# Shaping a nanobody against a PemK family protein

The target is a PemK family protein from Candidatus Wolfebacteria, or possibly one domain of it: MKKGDIVLVSFPFTDFDNSKLRPAVVLISENNYGDVCLCFITSKIINGKDSIIINKNDNNFQKTGLKVDSTIRVGKIATLEKKIIVGKIGSISITHMKVLNKILREIFYL

The starting binder is a nanobody: DVQLQESGGGLVQAGGSLRLSCAASGSIFSFYMLGWWRQAPGKEREFVARIVTEENKKLADSVKGRFTISIDSAENTLALQMNRLKPEDTAVYYCFAHFERKYWGQGTQVTVSS

Co-folded model of the target and the binder:
Amino acid sequence: MKKGDIVLVSFPFTDFDNSKLRPAVVLISENNYGDVCLCFITSKIINGKDSIIINKNDNNFQKTGLKVDSTIRVGKIATLEKKIIVGKIGSISITHMKVLNKILREIFYL
Amino acid sequence: DVQLQESGGGLVQAGGSLRLSCAASGSIFSFYMLGWWRQAPGKEREFVARIVTEENKKLADSVKGRFTISIDSAENTLALQMNRLKPEDTAVYYCFAHFERKYWGQGTQVTVSS
């Protein structure tokens, strides 16, 4: 599991009947505490400066493992226990990685 | 709305095999996760198996080595192959499909006689 991977996250992890699945992009995969840093993906199309739209018509859409047009909400960052990750479904393209990095630099004034 | 329909249940002798199928009203590939739960009379529901990708499957310990979960691309169905069935496997088997929310089938009865 590495930066740019798209993973499924389940909330709450311990209650399958009431859990929801959300895809997310991995930003930081390993730390000493078993935590993962990620940003969430939504099926809503949101056109914003901290958003990346992934279209079903994109050449690399199949590699994402996503099922519908989606938005990476780069600003919706969370650090969570690795155990909530159900598994990897794909990864973002090199093109989207470049956009992701640009947005991250802007969010953090770097 | 999504509808799920199980088939393939029935009565079988211990040691026998059954194959359950689950069809969705649309493409089975529209979901991030698919799987099976079961409920025996007087018992709580129990996880059986789930699949995210062919490389990401999970089975309950009680069925490992006997059951196989797969997606049948040609039939557009989720399948559960159940081998070496035991009376303890007797239950109603429910298909589920998970995109952002979960959808459940109506269930199919599996009865394993000794």
């Amino acid at each position: 599991m590495k930066k740019g991977d798209i993973v499924l996250v389940s909330f709450p992890f311990t209650d399958f009947d009431n859990s929801k699945l959300r895809p997310a992009v991995v930003l930081i995969s390993e730390n000493n505490y078993g935590d993962v840093c990620l940003c969430f993906i939504t099926s809503k199309i949101i056109n914003g400066k901290d958003s990346i739209i992934i279209n079903k018509n994109d050449n690399n859409f199949q590699k994402t493992g996503l099922k519908v047009d989606s938005t990476i909400r780069v600003g919706k960052i969370a650090t969570l226990e690795k155990k909530i990750i159900v598994g990897k479904i794909g990864s973002i393209s090199i093109t989207h990685m470049k956009v992701l990095n640009k947005i991250l630099r802007e969010i953090f004034y770097l | 709305d999504v509808q799920l329909q199980e088939s393939g249940g029935g009565l079988v002798q211990a040691g026998g095999s059954l194959r359950l199928s689950c069809a969705a009203s649309g493409s089975i590939f529209s979901f991030y996760m698919l799987g099976w739960w079961r409920q025996a009379p007087g018992k709580e529901r129990e996880f059986v198996a789930r699949i995210v990708t062919e490389e990401n499957k999970k089975l309950a310990d009680s069925v490992k080595g006997r059951f196989t979960i797969s997606i049948d691309s040609a039939e557009n169905t989720l399948a559960l192959q159940m081998n070496r069935l035991k009376p303890e496997d007797t239950a109603v088997y429910y298909c589920f499909a998970h995109f952002e929310r979960k959808y459940w089938g109506q269930g199919t009865q599996v009865t394993v006689s000794s």

Numbering runs sequentially along each chain, without an antibody scheme. All structures and binding effects here are computed, and none has been checked by experiment.

The target's site combines strand residues (L8, K20 to P23, V86 to I89) with loop residues (F16, D17, S19, S43, G65 to V68). The binder meets it with all three CDR loops and some framework. Each round alters the incumbent, the best design so far.

## Round 1: F96L and F99V

What happens when two CDR3 rings become smaller aliphatic groups? The predicted effect is negative. F96 rests against the target's F16, and F99 against its K67 and V68. L96 finds no stable partner and V99 only grazes target L21, so lost coverage is a likely cost.

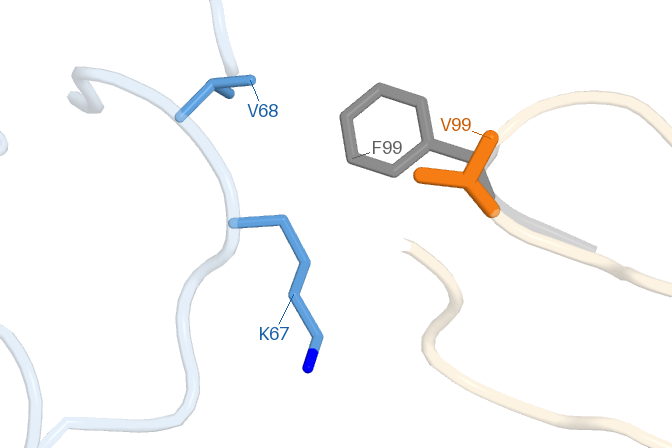
F99V beside K67 and V68, with the old side chain gray, the new one orange and target residues blue. Throughout, dashed lines are the polar contacts of just the one model drawn; the discussion ignores those that don't recur across predictions.

## Round 2: Y32H, F96I and K102R

How do histidine in CDR1 and isoleucine and arginine in CDR3 fare? The predicted effect is strongly negative. The incumbent's Y32 nestles among target L8, P23, L66, K67 and I89, while F96 and K102 meet target F16. The variant cannot be placed reliably. Histidine may suit Y32's largely nonpolar surroundings poorly, but any of the changes could be responsible.

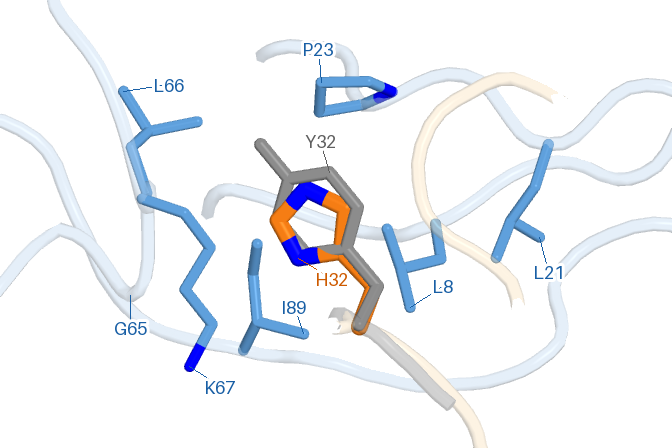
Y32H among target residues including L8, P23, L66, K67 and I89.

## Round 3: F29W and Y32L

Can CDR1 trade one ring for a larger one and another for leucine? The prediction is sharply negative, with no dependable binding mode. F29 hydrogen-bonds to target K67 through its backbone, which tryptophan also offers. Leucine keeps Y32's hydrophobicity but lacks its flat ring and reach, making it the likelier suspect.

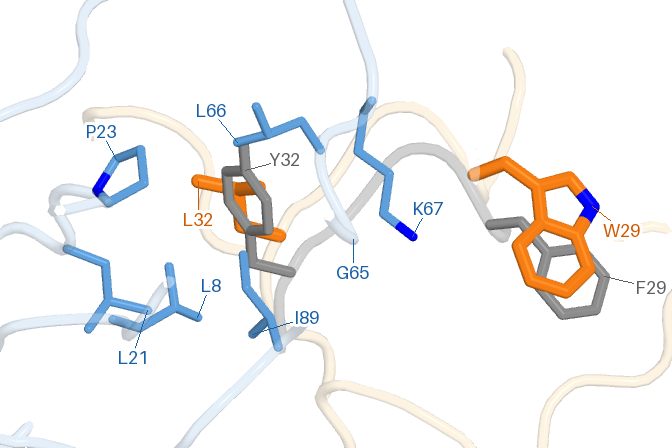
Y32L and F29W, with target L8, P23, L66, K67 and I89.

## Round 4: S30D and T53N

What comes of an acid in CDR1 and an amide in CDR2? The predicted effect is positive, and this becomes the incumbent. D30 brushes target K67 as serine did, and N53 lightly reaches target K88, whereas threonine had no lasting contact. Both could suit a lysine neighbor, though such faint contacts explain little.

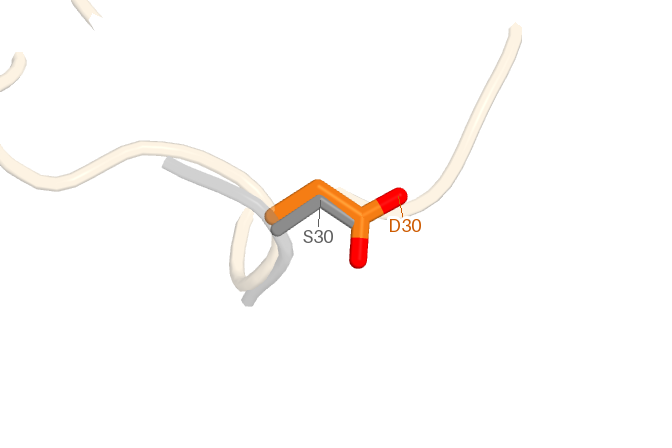
S30D, with no target residue near enough to draw.

## Round 5: Y32Q, E100T and K102M

Will glutamine in CDR1 work alongside two uncharged replacements in CDR3? The predicted effect is heavily negative. The incumbent's E100 hydrogen-bonds to target L21 and S43, and K102 to target S19 and the F16 backbone. Altering both while removing Y32's ring leaves the placement uncertain and no single cause identifiable.

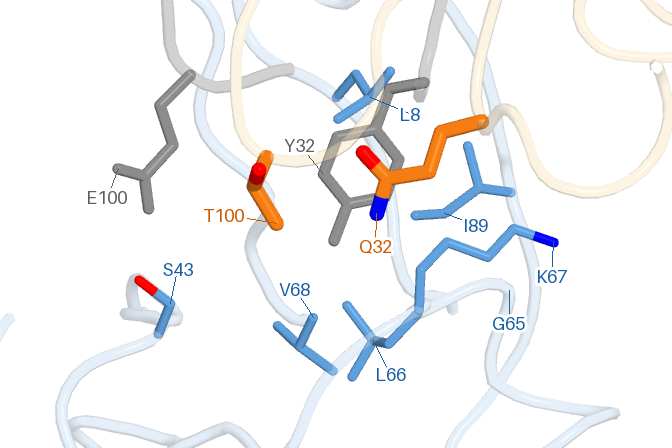
Y32Q and E100T, with target L8, S43, L66, K67 and I89.

## Round 6: M33G and F99L

Suppose CDR1 loses a side chain and CDR3 swaps a ring for leucine: what follows? A negative effect is predicted. G33 retains only a trace of methionine's contact with target L21, and L99 keeps target K67 but loses V68. New hydrogen bonds from binder Y32 and H98 apparently fail to offset the thinner packing.

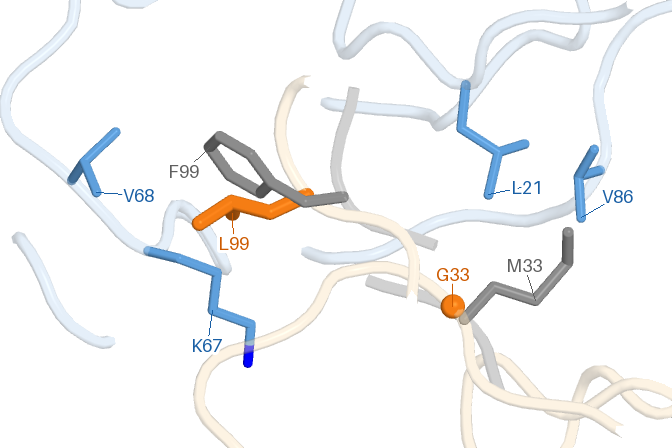
F99L and M33G near target L21, K67, V68 and V86.

## Round 7: H98I and K102F

What does a more hydrophobic CDR3 do? Its predicted effect is strongly negative. I98 lies against target L21 as histidine did. F102 still touches target F16 but cannot make lysine's side-chain hydrogen bonds, and binder W104 loses F16. These positions may prefer polar groups, although their contributions cannot be separated.

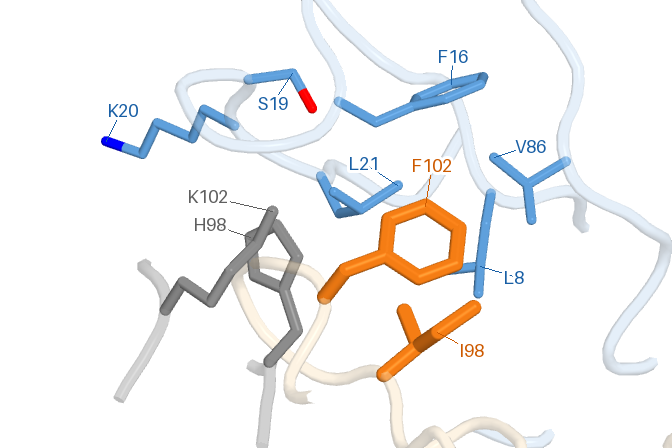
H98I and K102F near target F16, S19, K20 and L21.

## Round 8: F29Y, Y32W and H98F

Are bigger rings welcome in CDR1 and CDR3? The predicted effect is very negative, and no trustworthy arrangement emerges. Tryptophan may fit badly in Y32's place between target L8, P23 and L66, but the changes by target K67 and L21 could also contribute.

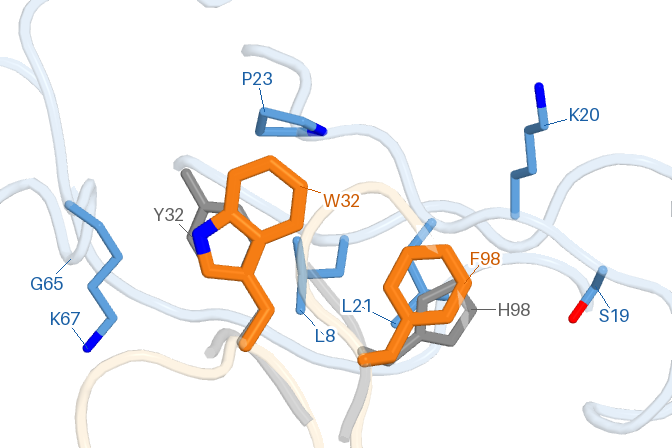
Y32W and H98F, with target L8, L21, P23 and K67.

## Round 9: Y32L and K102F

How do leucine in CDR1 and phenylalanine in CDR3 behave together? The prediction is severely negative. Tyrosine's broad contact and lysine's hydrogen bonds give way to an unresolved placement. Round 7 retained a defined complex with K102F, hinting that losing Y32 is what unsettles this one.

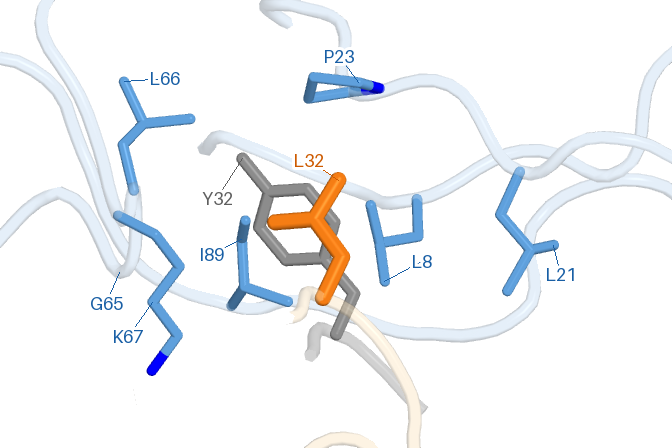
Y32L among target L8, P23, L66, K67 and I89.

## Round 10: D30N, M33F and F99N

What if CDR1 gains a ring and loses a charge while CDR3 gives up a ring? A large negative effect is predicted, with no reliable docking. Rigid phenylalanine might crowd target L21, where flexible M33 fits, and asparagine offers little nonpolar surface for target V68. Neither idea is tested alone.

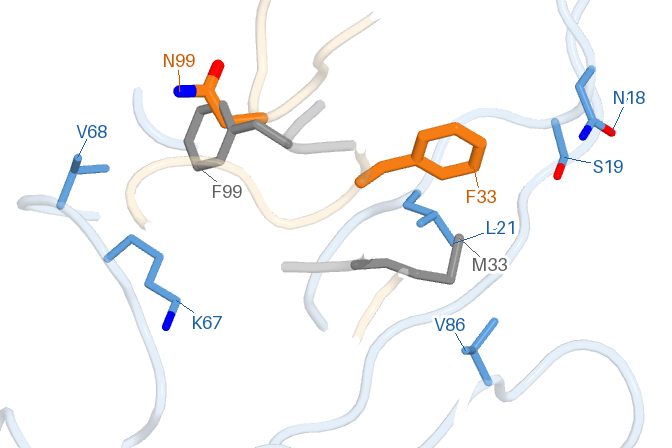
M33F and F99N near target L21, K67 and V68.

## Round 11: D30Y, R50F and E100F

Can aromatics replace a charged residue in each CDR? The predicted effect is strongly negative. Y30 skims target K67 and V68, F50 presses on target V86 more firmly than arginine, and F100 covers target R22, P23 and S43. Glutamate's hydrogen bonds to L21 and S43 disappear, however, and may matter more than the added contact.

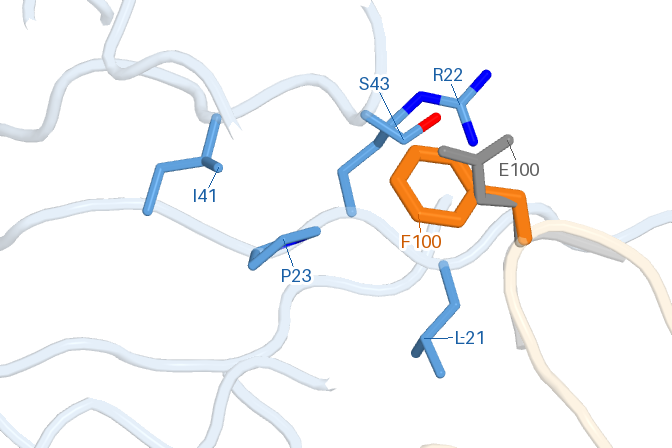
E100F beside target L21, R22, P23 and S43.

## Round 12: D30S, N53T and H98Q

What happens when the round 4 changes are reversed and CDR3 receives a glutamine? The predicted effect is roughly neutral, so the incumbent stays. Q98 keeps histidine's contact with target L21 and adds a hydrogen bond to the S19 backbone. Perhaps offsetting this, T53 loses touch with target K88, and binder R45 loses its salt bridge to target D17.

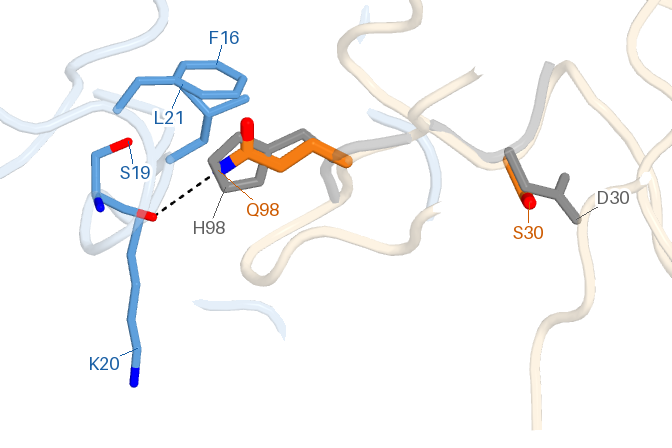
H98Q and D30S, with target F16, S19, K20 and L21.

## Round 13: Y32M and N56T

Does a flexible methionine serve in CDR1, paired with threonine in CDR2? The predicted effect is deeply negative, and the binder's position becomes uncertain. N56 only skirts target V86 to K88, so suspicion falls mainly on the loss of Y32's extensive contact.

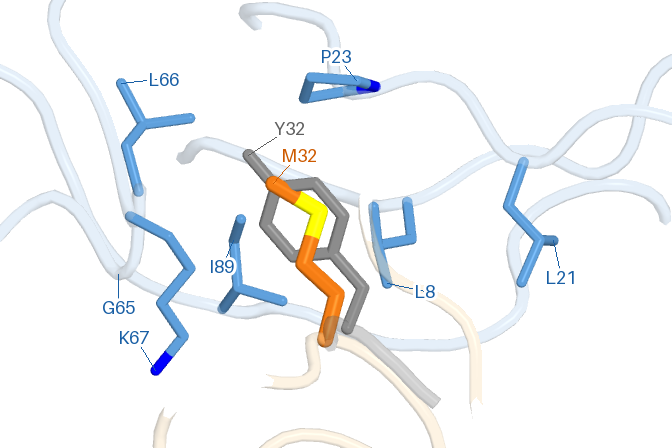
Y32M among target L8, P23, L66, K67 and I89.

## Round 14: F29Y and R50G

What about adding a hydroxyl in CDR1 and deleting a CDR2 side chain? Here the predicted effect is negative. Y29 preserves the backbone bond to target K67, while G50 gives up arginine's light touch on target V86. Binder R45 and W104 also lose target D17 and F16, suggesting an indirect cost.

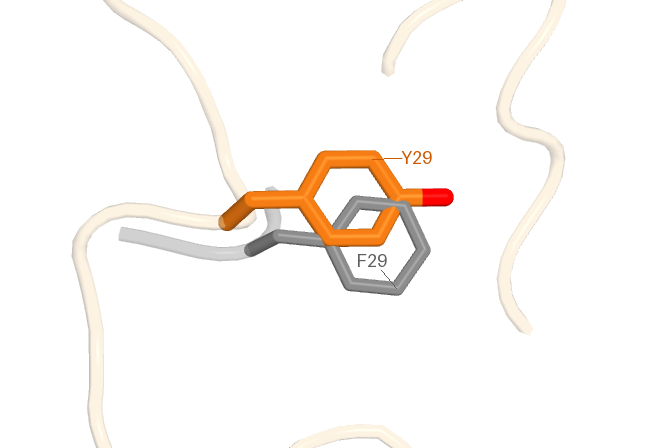
F29Y, with no target residue close enough to show.

## Round 15: N56F and F99R

How does a new CDR2 ring combine with a CDR3 arginine? The prediction is negative. F56 leans on target V86 and G87 more than asparagine did, and R99 retains target K67 and V68. Yet the binder shifts, losing contacts with target L8, D17 and S43. Repulsion between R99 and K67 could contribute.

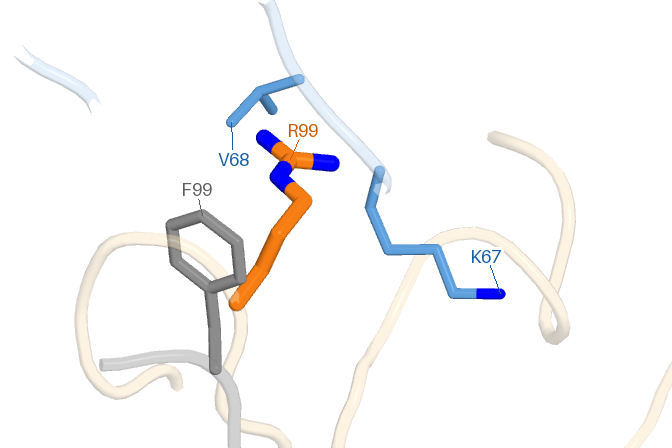
F99R beside target K67 and V68.

## Round 16: D30S, H98Q and R101D

What does reversing a CDR3 charge do, together with serine at 30 and glutamine at 98? The predicted effect is positive, giving a new incumbent. R101 had no consistent partner, whereas D101 forms a salt bridge with target K20. Binder E100 trades target S43 for a salt bridge with R22, while positions 30 and 98 keep their contacts. Charge pairing plausibly helps, but this design differs from round 12 at both 53 and 101, so R101D is not isolated.

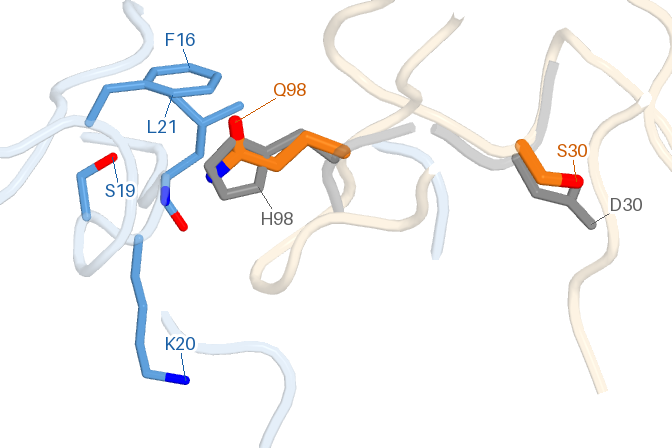
H98Q and D30S near target F16, S19, K20 and L21.

## Round 17: F29D, V52L and K102R

How does an acid in CDR1 fare with longer side chains in CDR2 and CDR3? A positive effect is predicted, and all three changes are kept. D29 preserves the backbone bond to target K67. Valine reached only target L8, but L52 also covers V86, G87 and I89, a plausible source of the gain. R102 drops lysine's hydrogen bonds and merely grazes target F16 and S19, so those bonds appear dispensable here.

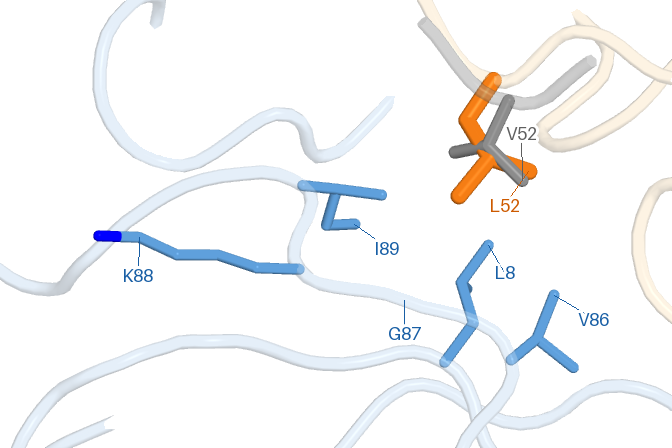
V52L beside target L8, V86, G87, K88 and I89.

## The resulting design

The best design comes from round 17 and carries F29D, V52L, T53N, H98Q, R101D and K102R. It is predicted to be far better than the start, with a confidently modeled interface.

Its sequence is: DVQLQESGGGLVQAGGSLRLSCAASGSIDSFYMLGWWRQAPGKEREFVARILNEENKKLADSVKGRFTISIDSAENTLALQMNRLKPEDTAVYYCFAQFEDRYWGQGTQVTVSS

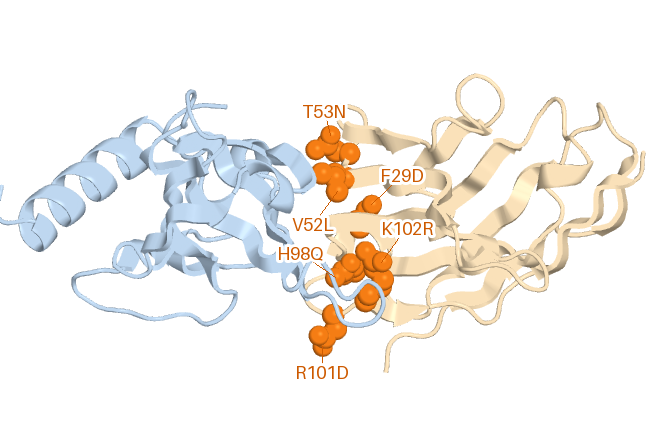
The final complex, with the target pale blue, the binder pale orange and side chains that differ from the start as orange spheres.

## What this target wants

The predictions favor keeping binder Y32 among target L8, P23, L66, K67 and I89. Every design replacing it loses a reliable placement, though always alongside other changes. They also favor nonpolar coverage from binder L52 over target L8 and V86 to I89, M33 against L21, F99 against V68, and W37 against F16.

Around this packing, the preferred design pairs charges: binder E100 with target R22, D101 with K20, and R45 with D17. Binder Q98, R50 and N56 supply polar groups that hydrogen-bond to the target's backbone, while position 29 bonds through its own backbone.

The predictions discourage combinations that strip side chains from 33 or 50, replace F99, or put hydrophobic residues at 100 or 102. Extra contact alone is not enough, especially when it displaces well-matched polar groups.